# Shaping a minibinder against a Maritalea polyketide cyclase

The binder covers a largely hydrophobic helical surface on a polyketide cyclase from Maritalea. This patch is rich in methionine and leucine, with a neighbouring loop adding another methionine and arginines supplying positive charge.

Target sequence: MPTITVSEQFNCSPEIAFAVLKDFENTPEFIDGIINSTMLTEGPIDVGSRFRETRIMMGREADEEMEITELQAPSIIKLYAFSRGTEYHTTYEITRNENGAKVTLIFQPKPKTLMAKVMSALFSRMVGQVADLLQKDLRDAKLEAEKRQEQA

The starting binder has 66 residues and three helices: DLRKLFFKLLKEIASEALKKMKENGDDDEKQMRKLTRLIDAAYDAIHSDSEEASDNFFEVLDAAFD

Predicted structure:
Amino acid sequence: MPTITVSEQFNCSPEIAFAVLKDFENTPEFIDGIINSTMLTEGPIDVGSRFRETRIMMGREADEEMEITELQAPSIIKLYAFSRGTEYHTTYEITRNENGAKVTLIFQPKPKTLMAKVMSALFSRMVGQVADLLQKDLRDAKLEAEKRQEQA
Amino acid sequence: DLRKLFFKLLKEIASEALKKMKENGDDDEKQMRKLTRLIDAAYDAIHSDSEEASDNFFEVLDAAFD
């Protein structure tokens, strides 16, 4: 599957956008597609923190374990997951502009096994649907961030 | 229907992968059996249009990554 890039203009400060996007334990409260998210590591969110996220995918629960690999306030968050023979690299880039913060999500799956490559080819035929899912997640985060900005 | 699209695409792509393995003289029987099971399970899920066939497909898919 090719790299997918989606963006949203957040009408809030980059600092608030960053805070919402790293709020991994509370994502079920504002990201429609996430039914559970639990920290697997103790302490404040930092590089090396890990969490398990549960989504409903095609009528089934799907769990993914995520690791934070970069956390550079207020501009960069990077996540890593390995599942079913595929490495998943996710980057959030937050860029300050006159309207607040442009948030860009970059999703890079890297299949490593034959079966993972079959699935990668399948999802290459469904790239629009995957992009729509990621865009919806980003819009949900945008609404939460703008809500927090309004209350600040 | 997103699940039907998923089953149809998987069946198509797994069939092509299996065909290419045979054309190239690839003798990885374990991988060919995984592809064959997926193709059969996808076919059943498409044609029966039942939750049981869908659940069976996802079980076969999960096993393919073992």
């Amino acid at each position: 599957m090719p790299t997918i890039t989606v963006s949203e203009q957040f009408n809030c400060s980059p600092e608030i956008a960053f805070a919402v996007l790293k709020d991994f334990e509370n994502t079920p409260e504002f990201i429609d597609g996430i039914i559970n998210s639990t920290m697997l590591t103790e302490g404040p969110i930092d590089v090396g923190s890990r969490f398990r996220e549960t989504r409903i995918m095609m009528g089934r629960e799907a769990d993914e374990e995520m690791e934070i690999t970069e956390l550079q306030a207020p501009s960069i968050i990077k996540l890593y997951a390995f599942s079913r023979g595929t490495e998943y690299h996710t980057t959030y880039e937050i860029t300050r502009n006159e309207n607040g913060a442009k948030v860009t999500l970059i999703f890079q799956p890297k299949p490593k096994t034959l079966m993972a490559k079959v699935m990668s080819a399948l999802f290459s035929r469904m790239v629009g649907q995957v992009a729509d899912l990621l865009q919806k997640d980003l819009r949900d985060a945008k609404l939460e961030a703008e809500k927090r900005q309004e209350q600040a | 229907d997103l699940r039907k699209l998923f089953f149809k695409l998987l069946k198509e792509i797994a069939s092509e992968a299996l065909k290419k393995m045979k054309e190239n003289g690839d003798d990885d029987e374990k991988q060919m059996r995984k592809l064959t099971r997926l193709i059969d399970a996808a076919y059943d899920a498409i044609h029966s249009d039942s939750e049981e066939a869908s659940d069976n497909f996802f079980e076969v898919l999960d096993a393919a990554f073992d």

Binder helix 1 lies along target V118, A121, L122, R125 and M126 and reaches the loop residue M58. Helix 2 meets target L114 and M115, while helix 3 touches target M58, M115 and M119 and pairs acidic side chains with R60 and R84.

Nothing here is measured in a lab: the structures are computed, and each effect is judged by how a prediction model rates the interface. Every trial mutates the baseline, the best binder so far, which is initially the starting design.

## E12->V and L38->H

In helix 1, E12 forms a salt bridge with target R125, and in helix 2, L38 rests on target M115. What happens with valine and histidine in their places?

Predicted binding is far weaker, and the binder cannot be placed reliably. Valine cannot form the salt bridge and histidine brings polarity to a hydrophobic contact, so either could be responsible.

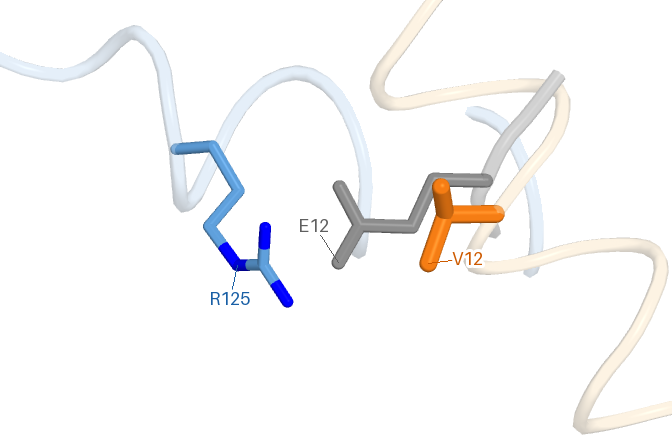
E12->V beside target R125, overlaid on the baseline pose, with the old side chain gray, the new one orange and the target blue. Here and below, any dashes link polar atoms that lie close in one sampled model; a bond that most other predictions lack is treated as absent in the text.

## L9->V and D62->E

L9 in helix 1 touches target L122, R125 and M126, while D62 in helix 3 pairs with target R84. What if the first gets shorter and the second longer?

Predicted affinity decreases sharply. E62 keeps the salt bridge, but neither V9 nor binder L5 reaches target M126, suggesting looser packing along helix 1.

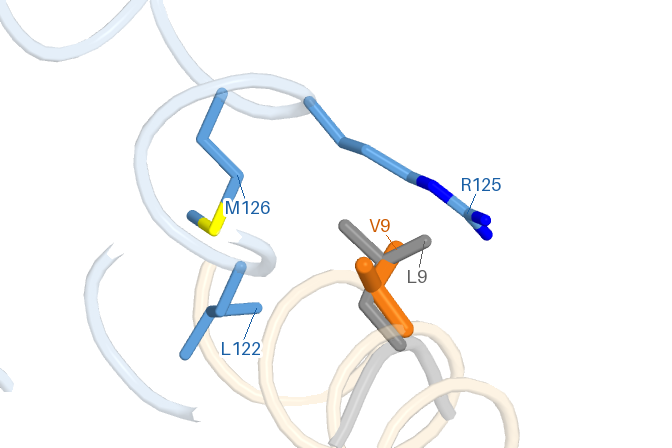
L9->V with target L122, R125 and M126.

## L5->A and L35->F

L5 in helix 1 lies against target M126, and L35 in helix 2 against target M115. How does the binder fare when one shrinks and the other becomes aromatic?

The pair is predicted to be strongly deleterious. F35 spans target L114, M115 and V118, but A5 has no stable contact and binder L2 leaves target M126 and Q129. Losses at the start of helix 1 may outweigh the ring's wider reach.

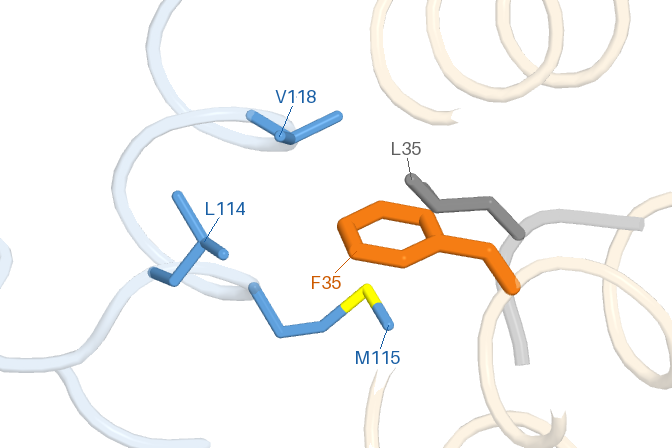
L35->F with target L114, M115 and V118.

## I13->Y and L35->I

I13 in helix 1 sits among target V118, A121 and L122, and L35 meets target M115. What do tyrosine and isoleucine do here?

They are predicted to diminish binding greatly, leaving no dependable pose. Tyrosine may be too bulky for this spot, although isoleucine's branching could also disturb helix 2.

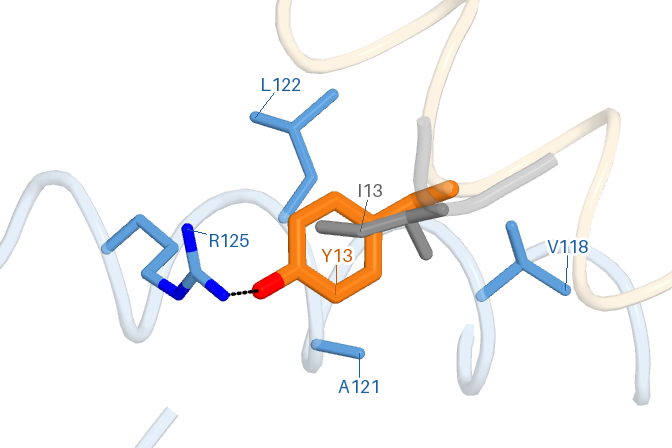
I13->Y with target V118, A121, L122 and R125.

## L9->E and I13->E

L9 and I13 share target L122, with L9 also touching target R125 and M126. What if both become glutamate?

Predicted binding is much weaker. Both glutamates form salt bridges with target R125, yet binder L2 and L5 lose target M126. The new charge pairs probably fail to repay the lost packing and the cost of partly burying two acids.

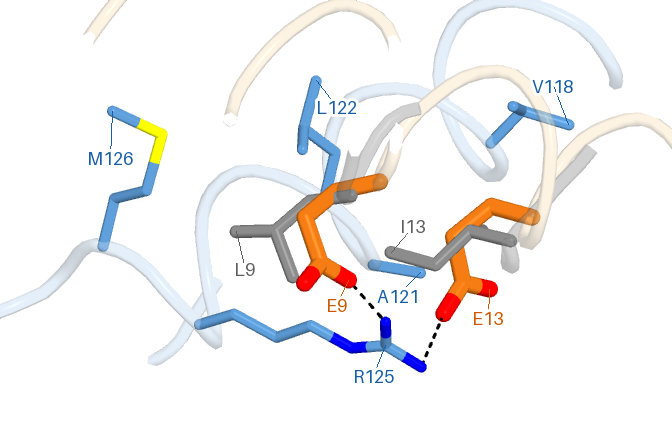
L9->E and I13->E with target V118, A121, L122, R125 and M126.

## L10->E and F58->W

L10 in helix 1 contacts target L122, and binder F58 in helix 3 lies against target M58 and R60. What comes of an acid at the first position and a larger ring at the second?

Predicted affinity decreases steeply, and the binder's placement becomes uncertain. A charge beside leucine and crowding by tryptophan are both plausible causes.

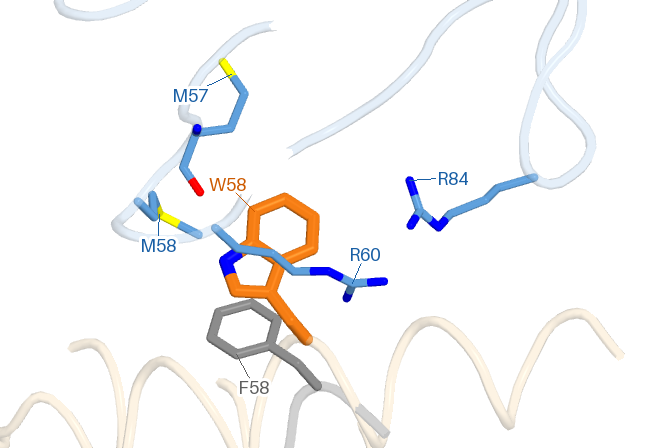
F58->W with target M57, M58, R60 and R84.

## F6->A and L35->M

F6 in helix 1 nestles among target M58, M119, L122 and F123, while L35 touches target M115. How do alanine and methionine compare?

They are predicted to be highly deleterious, with no clear binding arrangement. Methionine preserves hydrophobic character, so the gap left by removing the ring is the likelier cause.

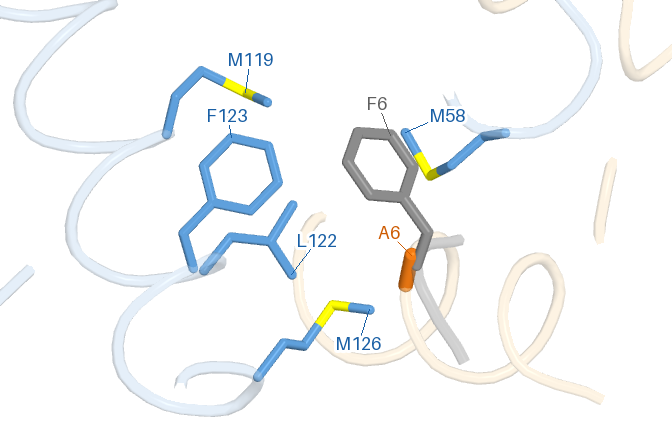
F6->A with target M58, M119, L122, F123 and M126.

## L35->F and D55->T

L35 contacts target M115, and D55 in helix 3 pairs with target R60. What follows when they become phenylalanine and threonine?

Predicted binding is weaker. F35 again reaches target L114, M115 and V118, while binder K34 loses M115 and T55 has no lasting partner. Removing the salt bridge may cost more than the ring adds.

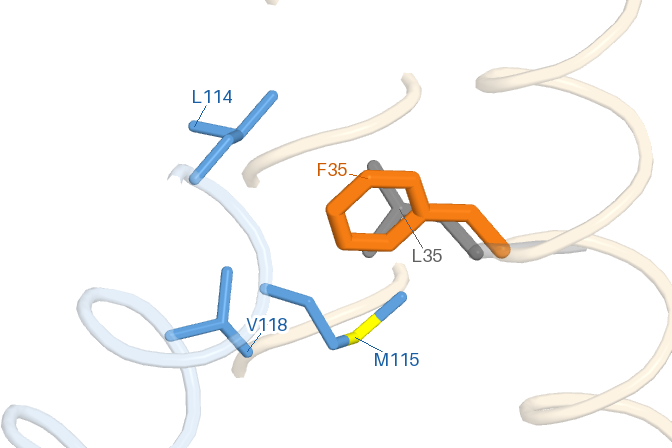
L35->F beside target L114, M115 and V118.

## F6->D and E12->W

F6 occupies the hydrophobic cluster around target M119 and F123, and E12 pairs with target R125. What if the aromatic position turns acidic and the acidic one aromatic?

The mutations are predicted to diminish binding severely, and no convincing complex emerges. Burying aspartate is probably costly, and tryptophan cannot replace the charge pairing.

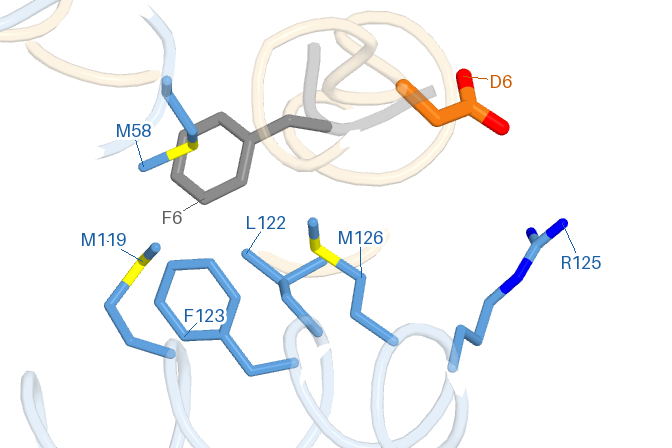
F6->D with target M58, M119, L122, F123, R125 and M126.

## L2->E and F6->I

L2, at the start of helix 1, touches target M126 and Q129, a turn away from F6 in its hydrophobic cluster. What is the effect of glutamate and isoleucine here?

The pair is predicted to be roughly neutral and is not kept. I6 touches target M58 and M126 and binder L10 gains target M119, but E2 has no steady partner and several other contacts disappear. The contacts do not readily explain this tolerance.

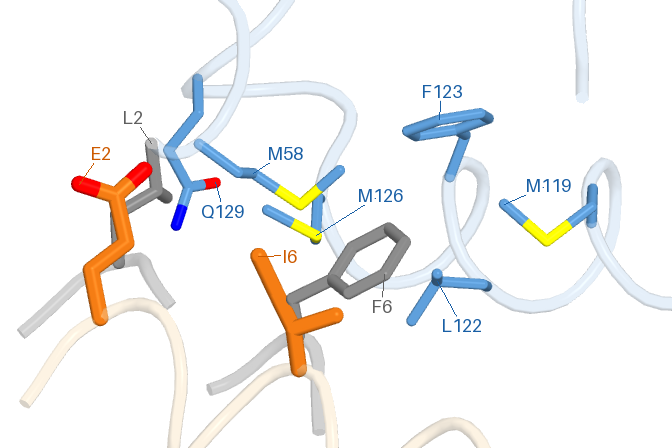
L2->E and F6->I with target M58, M119, L122, F123, M126 and Q129.

## L10->K and L38->V

L10 rests against target L122, and L38 against target M115. How does the binder respond to lysine and valine?

Predicted affinity decreases greatly, with no trustworthy pose. Lysine may be poorly suited to a hydrophobic patch bordered by arginines, and valine may be too short to reach the methionine.

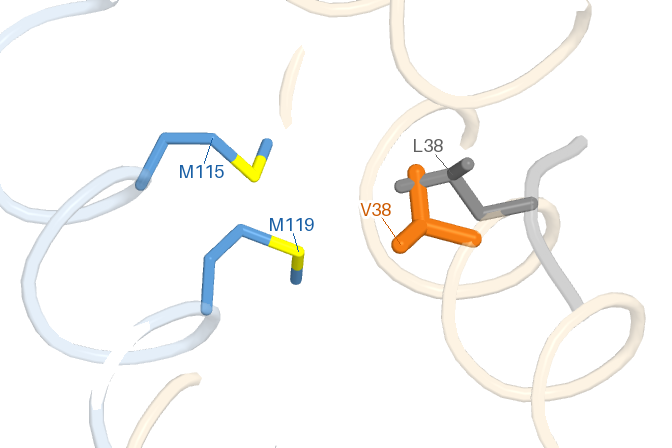
L38->V with target M115 and M119.

## Q31->K and F58->I

Q31 in helix 2 meets target L114, while binder F58 covers target M58 and R60. What happens when the first gains a charge and the second trades its ring for a branched chain?

Predicted binding is far weaker, and the pose is unresolved. Isoleucine lacks the flat face that suits methionine and arginine, which may matter, though lysine could contribute too.

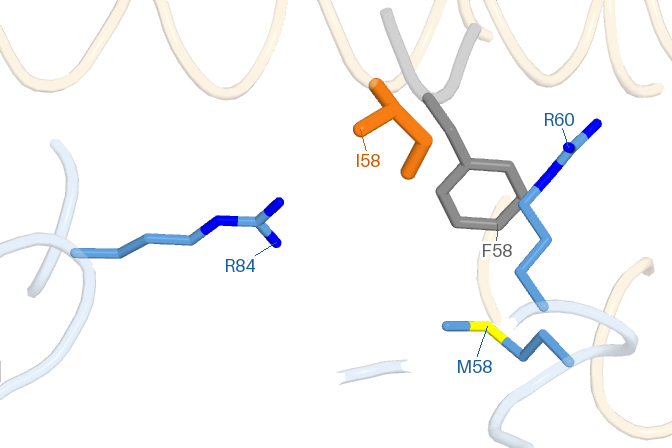
F58->I with target M58, R60 and R84.

## L2->I and F6->L

L2 contacts target M126 and Q129, and F6 contacts target M58, M119, L122 and F123. What if both change shape but stay hydrophobic?

This is predicted to be deleterious. I2 keeps its partners, whereas L6 retains only target M58 and L122. Reduced packing may contribute, but it is an incomplete explanation, since isoleucine at position 6 is tolerated alongside L2->E.

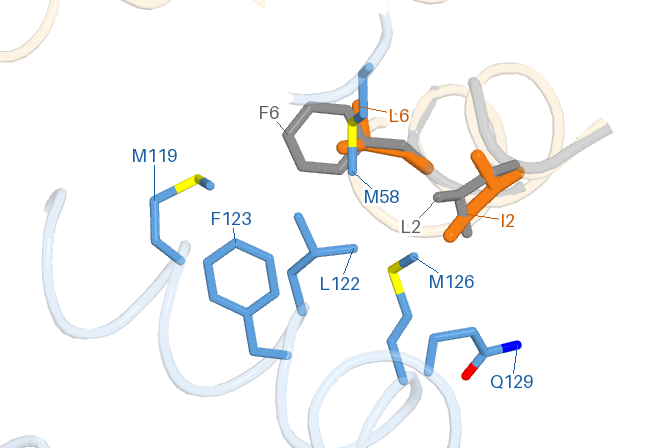
L2->I and F6->L with target M58, M119, L122, F123, M126 and Q129.

## L2->K and D62->A

L2 lies on target M126 and Q129, and D62 bridges to target R84. Where do lysine and alanine leave the design?

Predicted affinity decreases. K2 only grazes target M58, binder L5 loses target M126, and A62 has no regular contact. The missing salt bridge and a more positive charge near the target's arginines may both count.

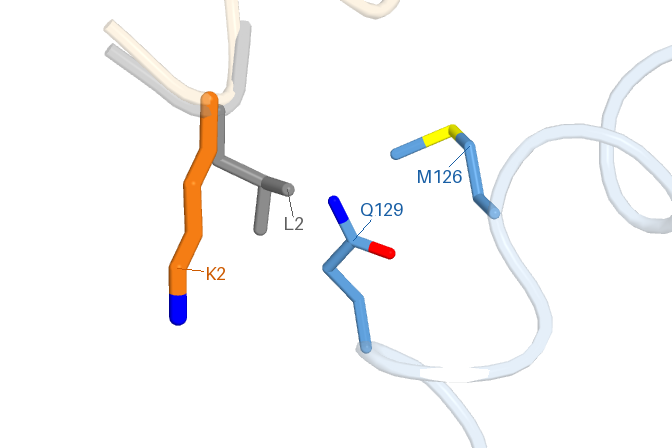
L2->K with target M126 and Q129.

## L9->N and A17->T

L9 touches target L122, R125 and M126, while A17, further along helix 1, just brushes target V118. What do asparagine and threonine bring?

They are predicted to boost binding, and both enter the baseline. N9 hydrogen-bonds to target R125, T17 settles against target V118, and binder I13 gains contact with R125. The amide may suit the arginine while threonine fills a small gap, but their contributions cannot be separated.

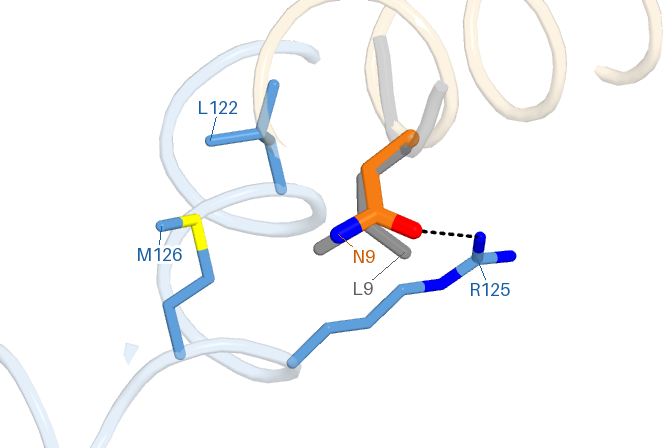
L9->N with target L122, R125 and M126.

## N9->V and L35->D

N9 now hydrogen-bonds to target R125, and L35 still meets target M115. What if they become valine and aspartate?

Predicted binding is much weaker, without a reliable pose. Valine's side chain cannot make that hydrogen bond, and aspartate probably sits poorly against methionine.

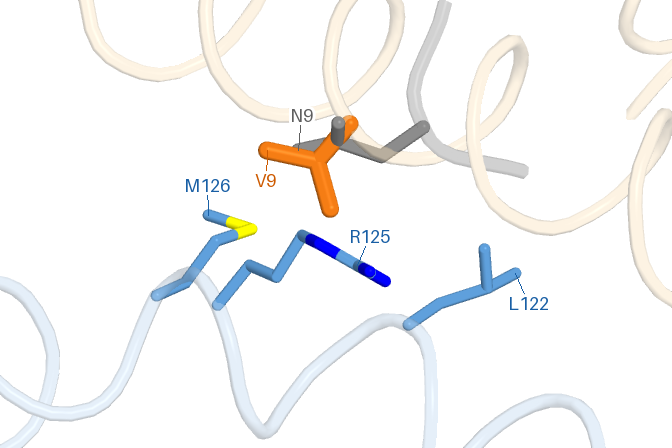
N9->V with target L122, R125 and M126.

## L38->F and F58->Y

In this baseline L38 only skims target M115, and binder F58 lies against target M58 and R60. How does enlarging both play out?

It is predicted to be strongly deleterious, and the binder has no well-defined placement. The new ring may crowd helix 2, or tyrosine's hydroxyl may lack room or a partner.

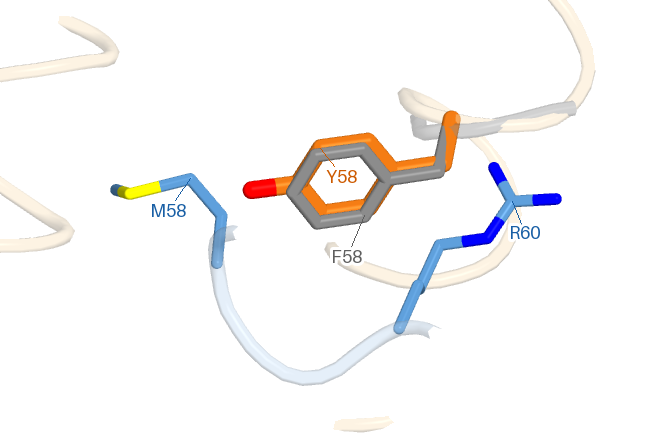
F58->Y with target M58 and R60.

## F57->V and E59->D

Neither F57 nor E59, both in helix 3, touches the target consistently. What does making them smaller do?

Predicted affinity increases, and both mutations join the baseline. D59 forms a salt bridge with target R60 as binder D55 gives its own up, and binder F65 gains target A116. The shorter acid may meet the arginine more favorably, or V57 may let helix 3 settle differently.

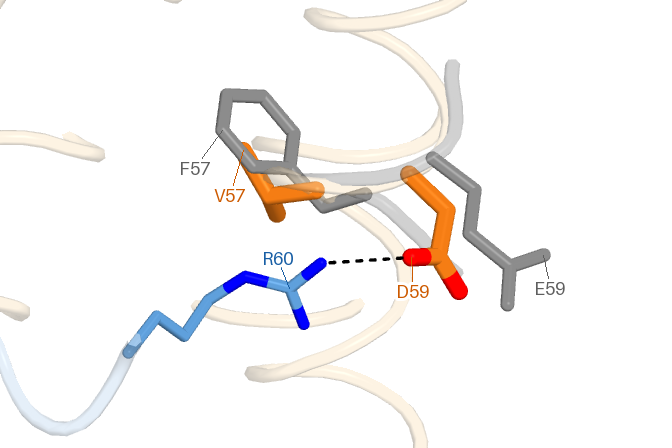
F57->V and E59->D with target R60.

## L5->E and F6->L

L5 touches target M126, which F6 now also reaches, along with target M58, M119, L122 and F123. What results from glutamate and leucine at these positions?

The pair is predicted to diminish binding and is not kept. E5 makes no stable contact, L6 misses target M119 and F123, and binder L2 leaves target M126 and Q129. Thinner hydrophobic packing probably outweighs a regained hydrogen bond from binder N9 to target R125.

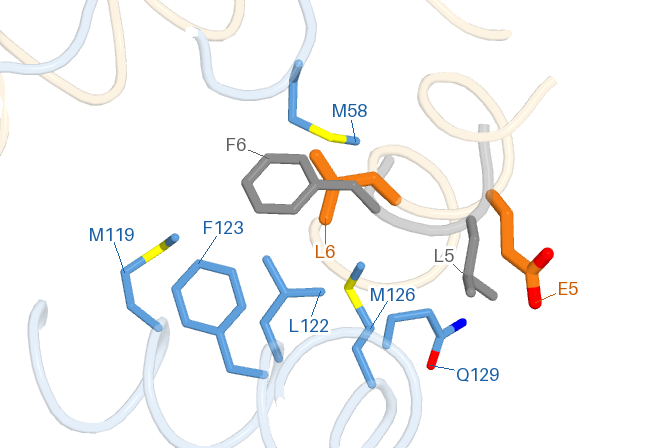
L5->E and F6->L with target M58, M119, L122, F123, M126 and Q129.

## The design with L9->N, A17->T, F57->V and E59->D

The best design carries these four mutations, and its predicted binding is far stronger than that of the starting binder.

Final sequence: DLRKLFFKNLKEIASETLKKMKENGDDDEKQMRKLTRLIDAAYDAIHSDSEEASDNVFDVLDAAFD

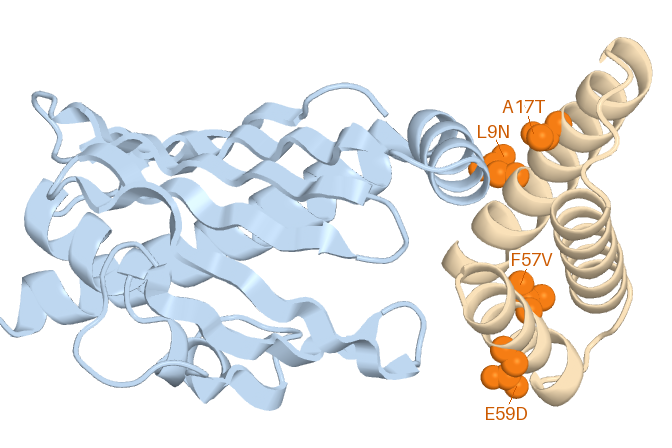
The whole final complex, with the target pale blue, the binder pale orange and the side chains that differ from the start as orange spheres.

## What does this target want from a binder?

The predictions favor a hydrophobic centre. Binder F6 sits among target M58, M119, L122, F123 and M126, supported by binder L2, L5, L10 and I13. Binder L35, L38 and F65 cover target M115, and binder F58 lies against target M58 and R60.

Around that centre, they favor polar partners for the arginines: binder N9 and E12 beside target R125, binder D59 at target R60, and binder D62 between target R60 and R84. Threonine at binder position 17 extends the packing to target V118.

Because the mutations come in pairs, lessons about single positions remain inferences. The predictions disfavor variants that put charge at binder positions 6, 10, 13 or 35, replace F58, add rings at 13, 35 or 38, or remove an acid paired with an arginine. At position 6 they favor keeping phenylalanine, with isoleucine tolerated in one pairing. Overall, they favor preserving the hydrophobic fit while adjusting its polar border.